The target is the bulb-type lectin domain of LECRK4, a G-type lectin S-receptor-like serine/threonine-protein kinase from Oryza sativa subsp. indica.

Target sequence (residues unprefixed): QNISLGTSLTTQGPNNAWLSPSGDFAFGFRPIDGNSSFYLLAIWFNKISDKTATWYAKTSEQEPQPIQVPSGSILQFTSTGVLSLRDPTNREVWNPGATGAPYASMLDTGNFVIAAAGGSTISWETF

Starting antibody Fv (heavy chain H: and light chain L:, each numbered sequentially): VH: QVQLVQSGAEVKKPGASVKVSCKGSGYTFTSNNIHWVRQAPGQRLEWIGEIFPEYGTAKYNQKFKGRVTLTVDISASTAYMELSSLRSEDTAVYYCAREVFGEEGTTFLDIWGQGTLVTVSS VL: DVVMTQSPLSLPVTPGEPASISCRSSQSLYLIGYGSYLNWYLQKPGQSPQLLIYGVSNRASGVPDRFSGSGSGTDFTLKISRVEAEDVGVYYCMQMFYLPYTFGQGTKVEIK

Structure prediction before any mutation:
Amino acid sequence: QNISLGTSLTTQGPNNAWLSPSGDFAFGFRPIDGNSSFYLLAIWFNKISDKTATWYAKTSEQEPQPIQVPSGSILQFTSTGVLSLRDPTNREVWNPGATGAPYASMLDTGNFVIAAAGGSTISWETF
Amino acid sequence: QVQLVQSGAEVKKPGASVKVSCKGSGYTFTSNNIHWVRQAPGQRLEWIGEIFPEYGTAKYNQKFKGRVTLTVDISASTAYMELSSLRSEDTAVYYCAREVFGEEGTTFLDIWGQGTLVTVSS
Amino acid sequence: DVVMTQSPLSLPVTPGEPASISCRSSQSLYLIGYGSYLNWYLQKPGQSPQLLIYGVSNRASGVPDRFSGSGSGTDFTLKISRVEAEDVGVYYCMQMFYLPYTFGQGTKVEIK
Repeated sequence: QNISLGTSLTTQGPNNAWLSPSGDFAFGFRPIDGNSSFYLLAIWFNKISDKTATWYAKTSEQEPQPIQVPSGSILQFTSTGVLSLRDPTNREVWNPGATGAPYASMLDTGNFVIAAAGGSTISWETF
Repeated sequence: QVQLVQSGAEVKKPGASVKVSCKGSGYTFTSNNIHWVRQAPGQRLEWIGEIFPEYGTAKYNQKFKGRVTLTVDISASTAYMELSSLRSEDTAVYYCAREVFGEEGTTFLDIWGQGTLVTVSS
Repeated sequence: DVVMTQSPLSLPVTPGEPASISCRSSQSLYLIGYGSYLNWYLQKPGQSPQLLIYGVSNRASGVPDRFSGSGSGTDFTLKISRVEAEDVGVYYCMQMFYLPYTFGQGTKVEIK
């Protein structure tokens, strides 16, 4: 259930999403409708064919736009407890700002959470 | 130096299968997608599919409707394209090519194999 | 499928003269933050295709600066400022934005 330090997701590998314990929700790379060469970083309902997104990463601008990344992108949960989305040129395109996390989790509530140091509270969440 | 070296020409009858190999050298084979492209006599280039060697995952041109299978042997640094249920219109030169990313993150095919002629005739 | 349309399909040139090849895409190839996924290849007689230009305007390693690319979105141009005998062959544009990836018909450049 908990996502361990040093794990990653890739756009074209078998590990392109982290599932909630029931499998109802997925957090990871979702192909953009009509163009599977590009992806959102998203949460979606995983047990329906439409894979309807409930959340996706956005730019931090005043009018946020969906972050769209090409094939070859990677989401890393680093050994230092940082979650970082990088494109194929290794440019960081999204980072929620949490540091020192002992783990992260995709929950059956549909919430993706990053634990705070000590592991009993939440440092960052999609809700 | 980066090279992609393909297997030799093949002559096949309709209904048969062909498997073309593409051996990469001079770079880390698992780092880059390998694409397959064909060219029938006098025709434009036609994209068949691509494979990411590290995971063995592939994407296909739907035109081939499950007749094509892309695989890799990482230990041999070799990609394979198998095309089944061959027809006379599958007569073409088949190329493999390496995908790379530009500094801006767009993609292109920088190194191509020498091509493998596949002739399908009764 | 995205249709790539080249013009002209045949381009006889006199050595030393400029040449220009148009490529039009049926859909935009542009991704914000990245650019347009349009590449140019030259296939010399009897050879595999070779990369000339990637990402619209970037010359591949070893490609002379007489080759240049321009355009955006759906309309792209390859120019050769002074055609040389070694430039003969078929030029293809290729889009790598929508699956399946597609090529133009080719423009055959030959010395007249």

All structures and outcomes here come from computed predictions rather than measurements.

## Design 1

What happens when H:Y55F and L:Y37F remove two hydroxyls while L:F97L replaces a ring? The design ranks lower, so the start remains the parent sequence.

H:Phe55 adds Gln12 to its contacts with Gly13 and Pro14, and both light-chain replacements still rest against Phe38. However, the unchanged L:Tyr34 loses its hydrogen bond and packing with Asp87, which may outweigh the gains.

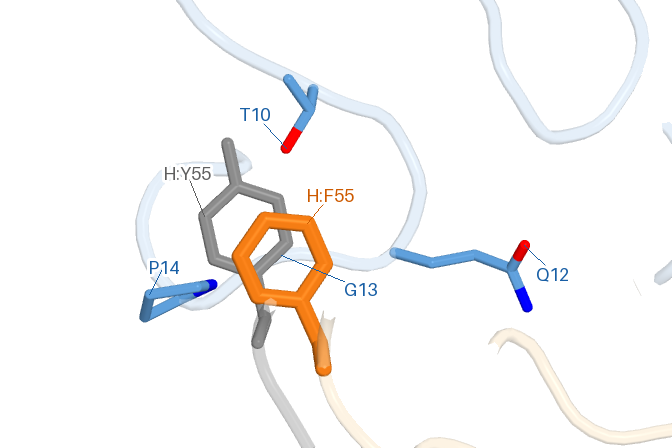
H:Y55F near Gln12, Gly13 and Pro14, with the old side chain gray, the new one orange and target residues blue. These views use one predicted model apiece and draw its polar contacts as dashes; some don't hold up in repeat predictions, and the text doesn't count them.

## Design 2

Can L:Y34E and L:Y37V stand in for two tyrosines? They are predicted to destabilize the complex greatly, leaving no reliable binding pose.

In the parent sequence, L:Tyr34 lies against Pro70 and hydrogen-bonds to Asp87, while L:Tyr37 meets Phe38. Glutamate would bring a negative charge toward Asp87, and valine may be too short to reach Phe38.

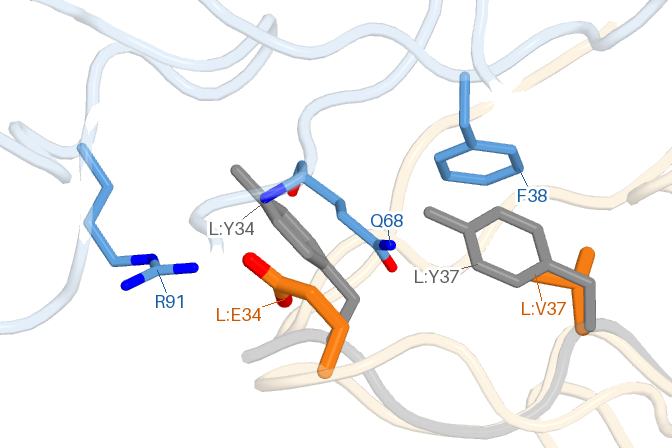
L:Y34E and L:Y37V with Phe38, Gln68 and Arg91, the old binder overlaid on the new pose.

## Design 3

How do H:Y55A and L:Y98Q, which replace two other tyrosines, fare? The ranking is essentially unchanged, and neither is kept.

H:Ala55 only grazes Gly13 and Pro14, where the ring used to sit. L:Gln98 keeps the contact with Asn35 and hydrogen-bonds to the Gly34 backbone, while H:Asn33 gains a bond to Gln12. These polar gains may offset the lost packing.

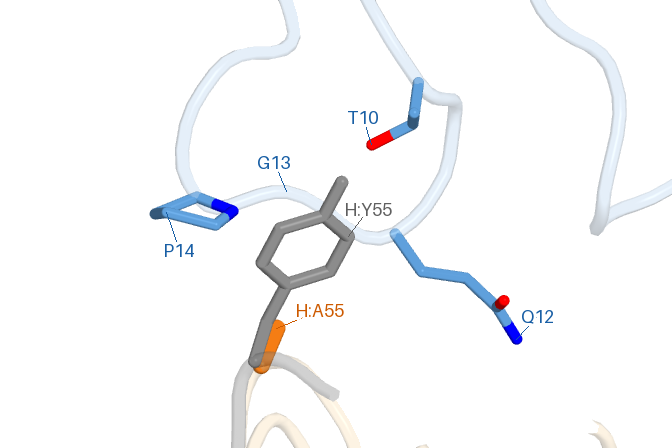
H:Y55A beside Thr10, Gln12, Gly13 and Pro14.

## Design 4

What if L:Y34E comes with a positive partner, L:Y37K? This design ranks far lower and cannot be placed with confidence.

Again the rings that meet Pro70, Asp87 and Phe38 are gone. The glutamate shared with design 2 is a natural suspect, though it is never tested alone.

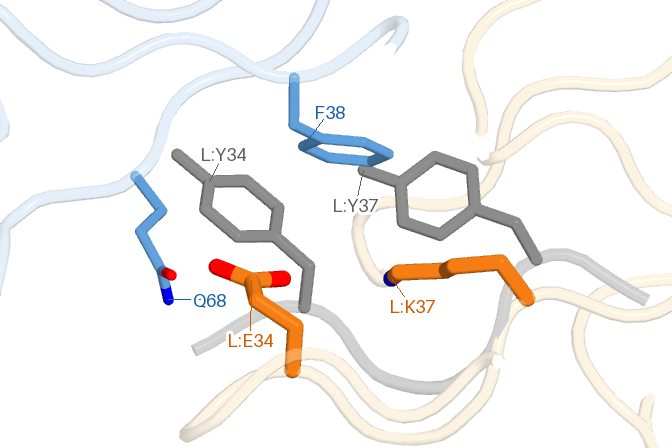
L:Y34E and L:Y37K with Phe38 and Gln68, the old binder overlaid on the new pose.

## Design 5

What does H:Y55D do alongside L:F97L? The pair is predicted to stabilize the complex and enters the parent sequence.

H:Asp55 gives up most contact with Gly13 and Pro14. L:Leu97 stays against Phe38, but its backbone bonds to Ser37 instead of Asn35. L:Tyr37 leaves Phe38, L:Tyr98 reaches Ser36 and Phe38, and L:Leu31 reaches Pro70. The smaller leucine may let these loops settle, although it also appears in the lower-ranked design 1.

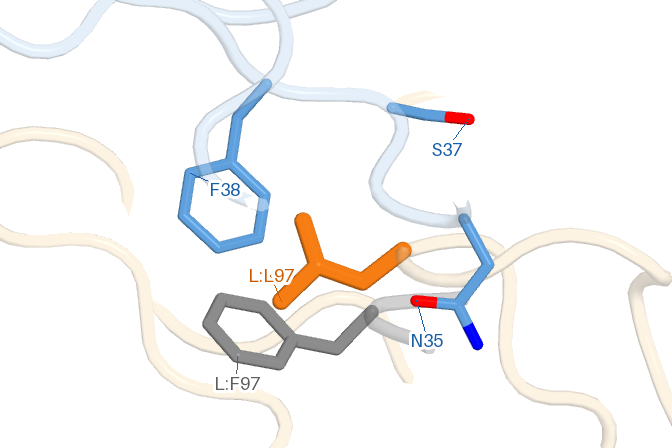
L:F97L beside Asn35, Ser37 and Phe38.

## Design 6

How does this parent sequence respond to H:D55M, H:G102N and L:L99N? The result ranks far lower, with no dependable pose.

H:Asp55 and H:Gly102 make only faint contacts beforehand, while L:Leu99 pairs its backbone with that of Asn35. Replacing glycine or leucine with asparagine could reshape either loop, but the contacts single out no cause.

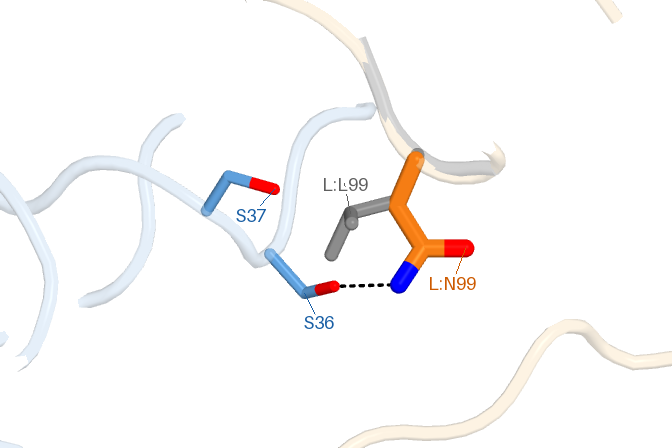
L:L99N with Ser36 and Ser37, the old binder overlaid on the new pose.

## Design 7

What comes of the aromatic set H:D55F, H:F101Y and L:Y37F? It is predicted to destabilize the complex strongly.

H:Phe55 covers Gln12 through Pro14, H:Tyr101 keeps Pro88 and bonds to the Ser71 backbone, and L:Phe37 meets Phe38. Yet L:Leu31 leaves Pro70 and, as in design 1, L:Tyr34 loses its bond to Asp87. The local gains seem to cost the light chain its fit.

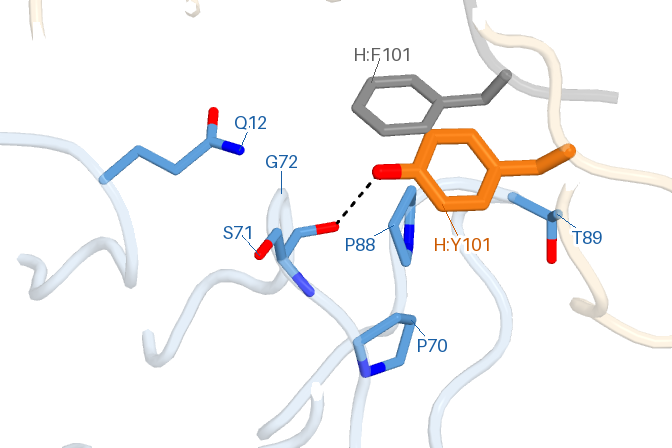
H:F101Y among Pro70, Ser71, Gly72 and Pro88.

## Design 8

Do the new charges of H:N33D and L:G33R matter? The design ranks about level with the parent sequence, which stays.

H:Asp33 hydrogen-bonds to Gln12 just as asparagine does. L:Arg33 forms a salt bridge with Glu61 but also sits near Arg91, which glycine merely brushes. Attraction and repulsion may cancel.

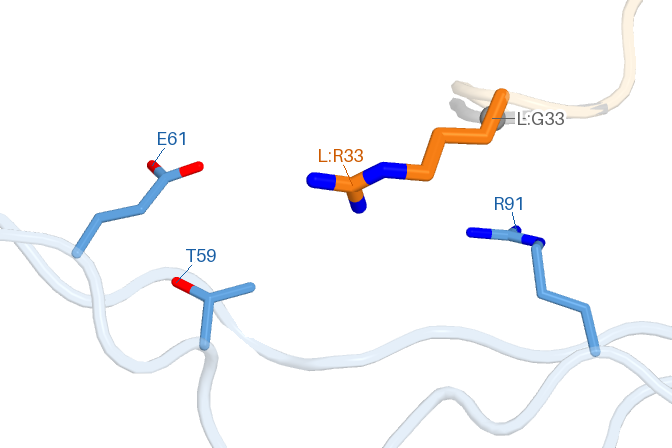
L:G33R near Thr59, Glu61 and Arg91.

## Design 9

And if L:G33R comes with H:E54G and H:D55F? This design ranks higher, and all three mutations carry forward.

H:Phe55 spreads across Thr10, Gln12, Gly13 and Pro14, where aspartate makes little contact, and H:Thr57 gains a bond to the Gln12 backbone. L:Arg33 only skims Thr59. Neither H:Glu54 nor H:Gly54 touches the target steadily, but glycine's flexibility may help seat the neighboring ring.

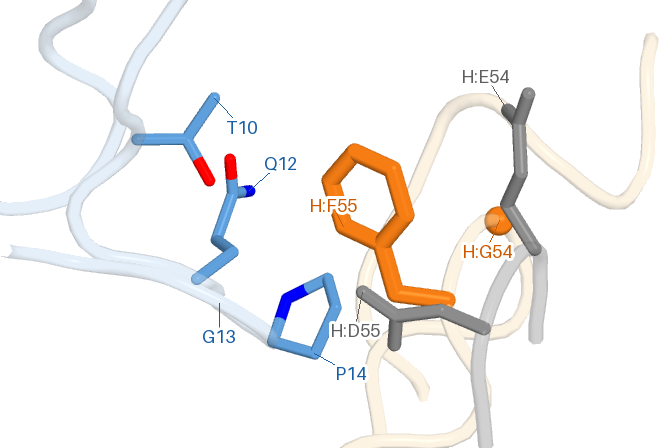
H:D55F and H:E54G beside Thr10, Gln12, Gly13 and Pro14.

## Design 10

Is there room for more polarity through H:F52N and L:L99E? The design ranks far lower, and its placement becomes uncertain.

Asparagine lacks the broad face that H:Phe52 presents to Gln12. Glutamate could still make the backbone bond from L:Leu99 to Asn35, but its charge may unsettle that loop. Either mutation could be responsible.

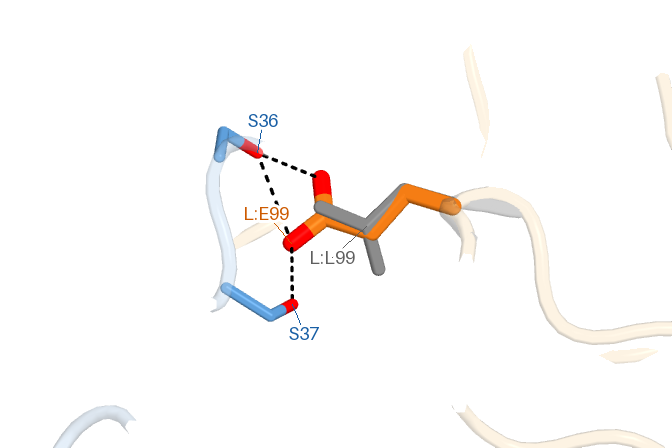
L:L99E with Ser36 and Ser37, the old binder overlaid on the new pose.

## Design 11

What do H:F101Y and L:Y37F do in the current parent sequence? They are predicted to stabilize the complex slightly, and both are kept.

L:Phe37 rests on Pro70, a nonpolar surface that tyrosine hardly reaches. H:Tyr101 retains Gly72 and Pro88 but drops Ser71, and the L:Leu97 bond to Ser37 is absent in this model. Only H:Gly54 and L:Arg33 distinguish this sequence from design 7, so the value of these rings appears to depend on their surroundings.

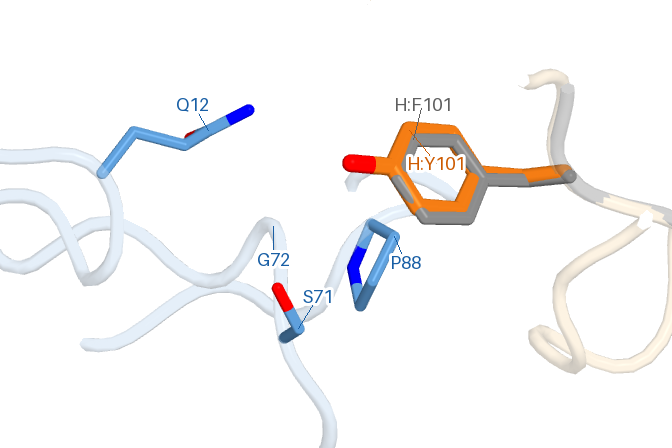
H:F101Y near Gln12, Ser71, Gly72 and Pro88.

## Design 12

What follows when H:T57E accompanies the reversal H:Y101F? The design ranks far lower, without a trustworthy pose.

H:Thr57 bonds to the Gln12 backbone and touches Pro14, a close fit that a longer, charged side chain may spoil. Because H:Phe101 is accommodated in design 9, glutamate is the likelier cause.

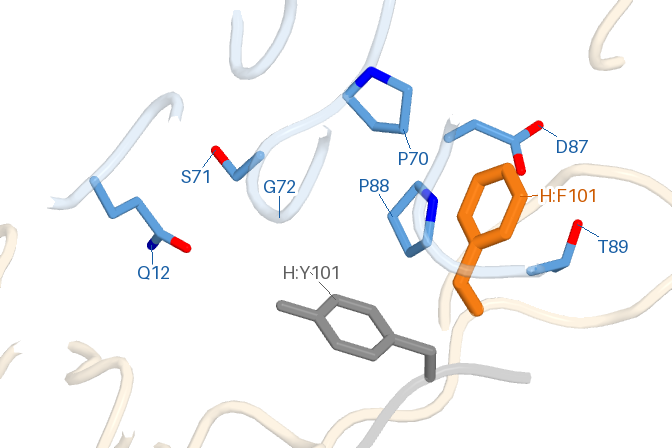
H:Y101F among Pro70, Ser71, Gly72 and Pro88.

## Design 13

How does the interface take H:K59A with L:L99H? A large destabilization is predicted, and no clear pose emerges.

Alanine cannot supply the hydrogen bond from H:Lys59 to Tyr39, and histidine may disturb the backbone pairing of L:Leu99 with Asn35. The two effects cannot be separated.

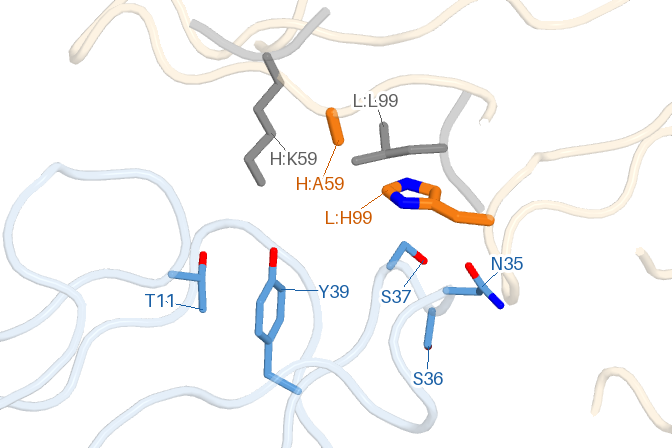
L:L99H and H:K59A near Asn35, Ser36, Ser37 and Tyr39.

## Design 14

What about restoring aspartate with H:F55D while adding L:Y101F? The combination ranks far lower and has no convincing placement.

It removes both the ring covering Thr10 and Gln12 through Pro14 and the L:Tyr101 hydroxyl that bonds to Ser37. H:Asp55 is tolerated in design 5, which points toward the hydroxyl, though the background differs.

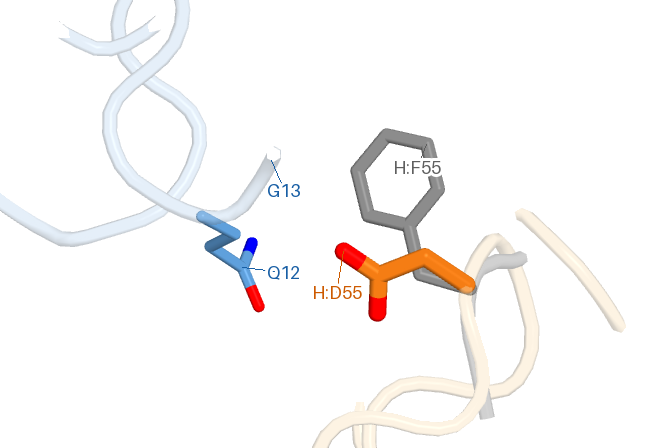
H:F55D with Gln12 and Gly13, the old binder overlaid on the new pose.

## Design 15

How does L:Y101F fare with H:F52D instead? This pair is also predicted to destabilize the complex greatly.

L:Phe101 touches Ser37 but cannot hydrogen-bond to it. H:Asp52 still meets Gln12, yet H:Phe55 loses Gln12 and Pro14, and H:Thr57 loses its bond to Gln12. The H:Phe52 ring may therefore help position its whole loop.

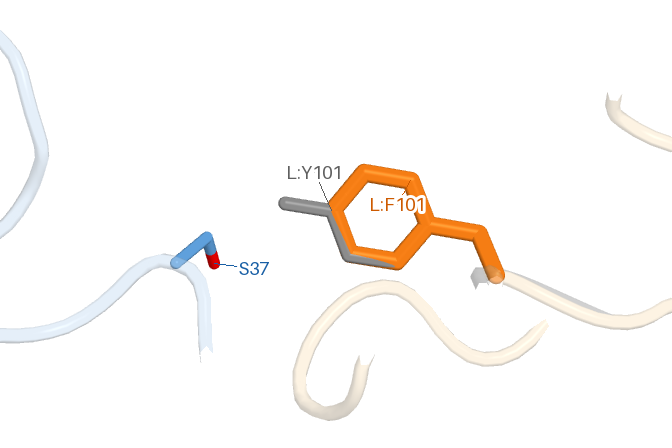
L:Y101F with Ser37, the old binder overlaid on the new pose.

## Design 16

Can H:Y101T and L:Y34M do the work of the rings they replace? The design ranks far lower, its pose unresolved.

Threonine is probably too short to span Gly72 and Pro88. Methionine might lie against Pro70, but it has no hydroxyl to offer Asp87.

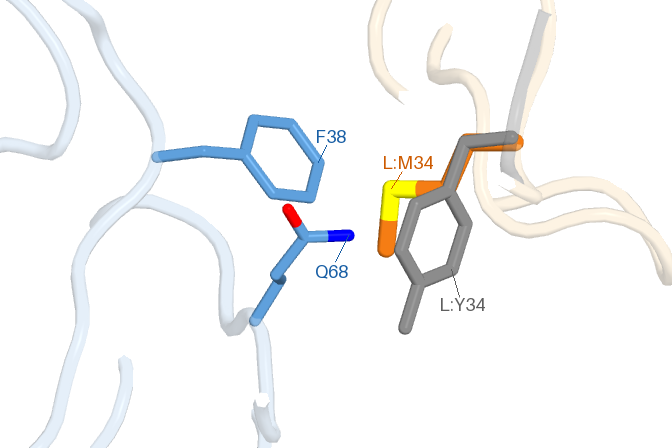
L:Y34M with Phe38 and Gln68, the old binder overlaid on the new pose.

## What the predictions favor

Design 11 is the best overall, ranking far higher than the start with a confidently predicted interface. It carries H:E54G, H:Y55F, H:F101Y, L:G33R, L:Y37F and L:F97L.

Final sequence: VH: QVQLVQSGAEVKKPGASVKVSCKGSGYTFTSNNIHWVRQAPGQRLEWIGEIFPGFGTAKYNQKFKGRVTLTVDISASTAYMELSSLRSEDTAVYYCAREVYGEEGTTFLDIWGQGTLVTVSS VL: DVVMTQSPLSLPVTPGEPASISCRSSQSLYLIRYGSFLNWYLQKPGQSPQLLIYGVSNRASGVPDRFSGSGSGTDFTLKISRVEAEDVGVYYCMQMLYLPYTFGQGTKVEIK

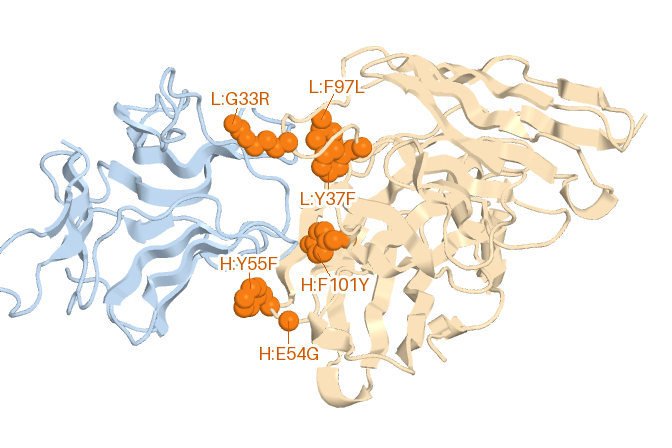
The final complex, with the target pale blue, the binder pale orange and side chains that differ from the start as orange spheres.

On the heavy chain, the predictions favor rings against the target's loops: H:Phe52 on Gln12, H:Tyr101 or phenylalanine on Gly72 and Pro88, and H:Phe55 over Gly13 and Pro14 when H:Gly54 and L:Arg33 accompany it. Hydrogen bonds from H:Asn33 and H:Thr57 to Gln12, and from H:Lys59 to Tyr39, support them.

On the light chain, they favor tyrosine hydroxyls from L:Tyr34 to Asp87 and from L:Tyr101 to Ser37. L:Leu31, L:Phe37, L:Leu97 and L:Tyr98 give nonpolar cover to Phe38 and Pro70. In the final model, L:Leu97 and L:Leu99 pair their backbones with Ser37 and Asn35, and L:Arg33 forms a salt bridge with Glu61.

The predictions disfavor designs that remove either hydroxyl, make H:Phe52 or L:Leu99 polar, put an acid in place of H:Thr57 or shorten H:Lys59. Because the mutations always come in combination, each of these preferences remains an inference.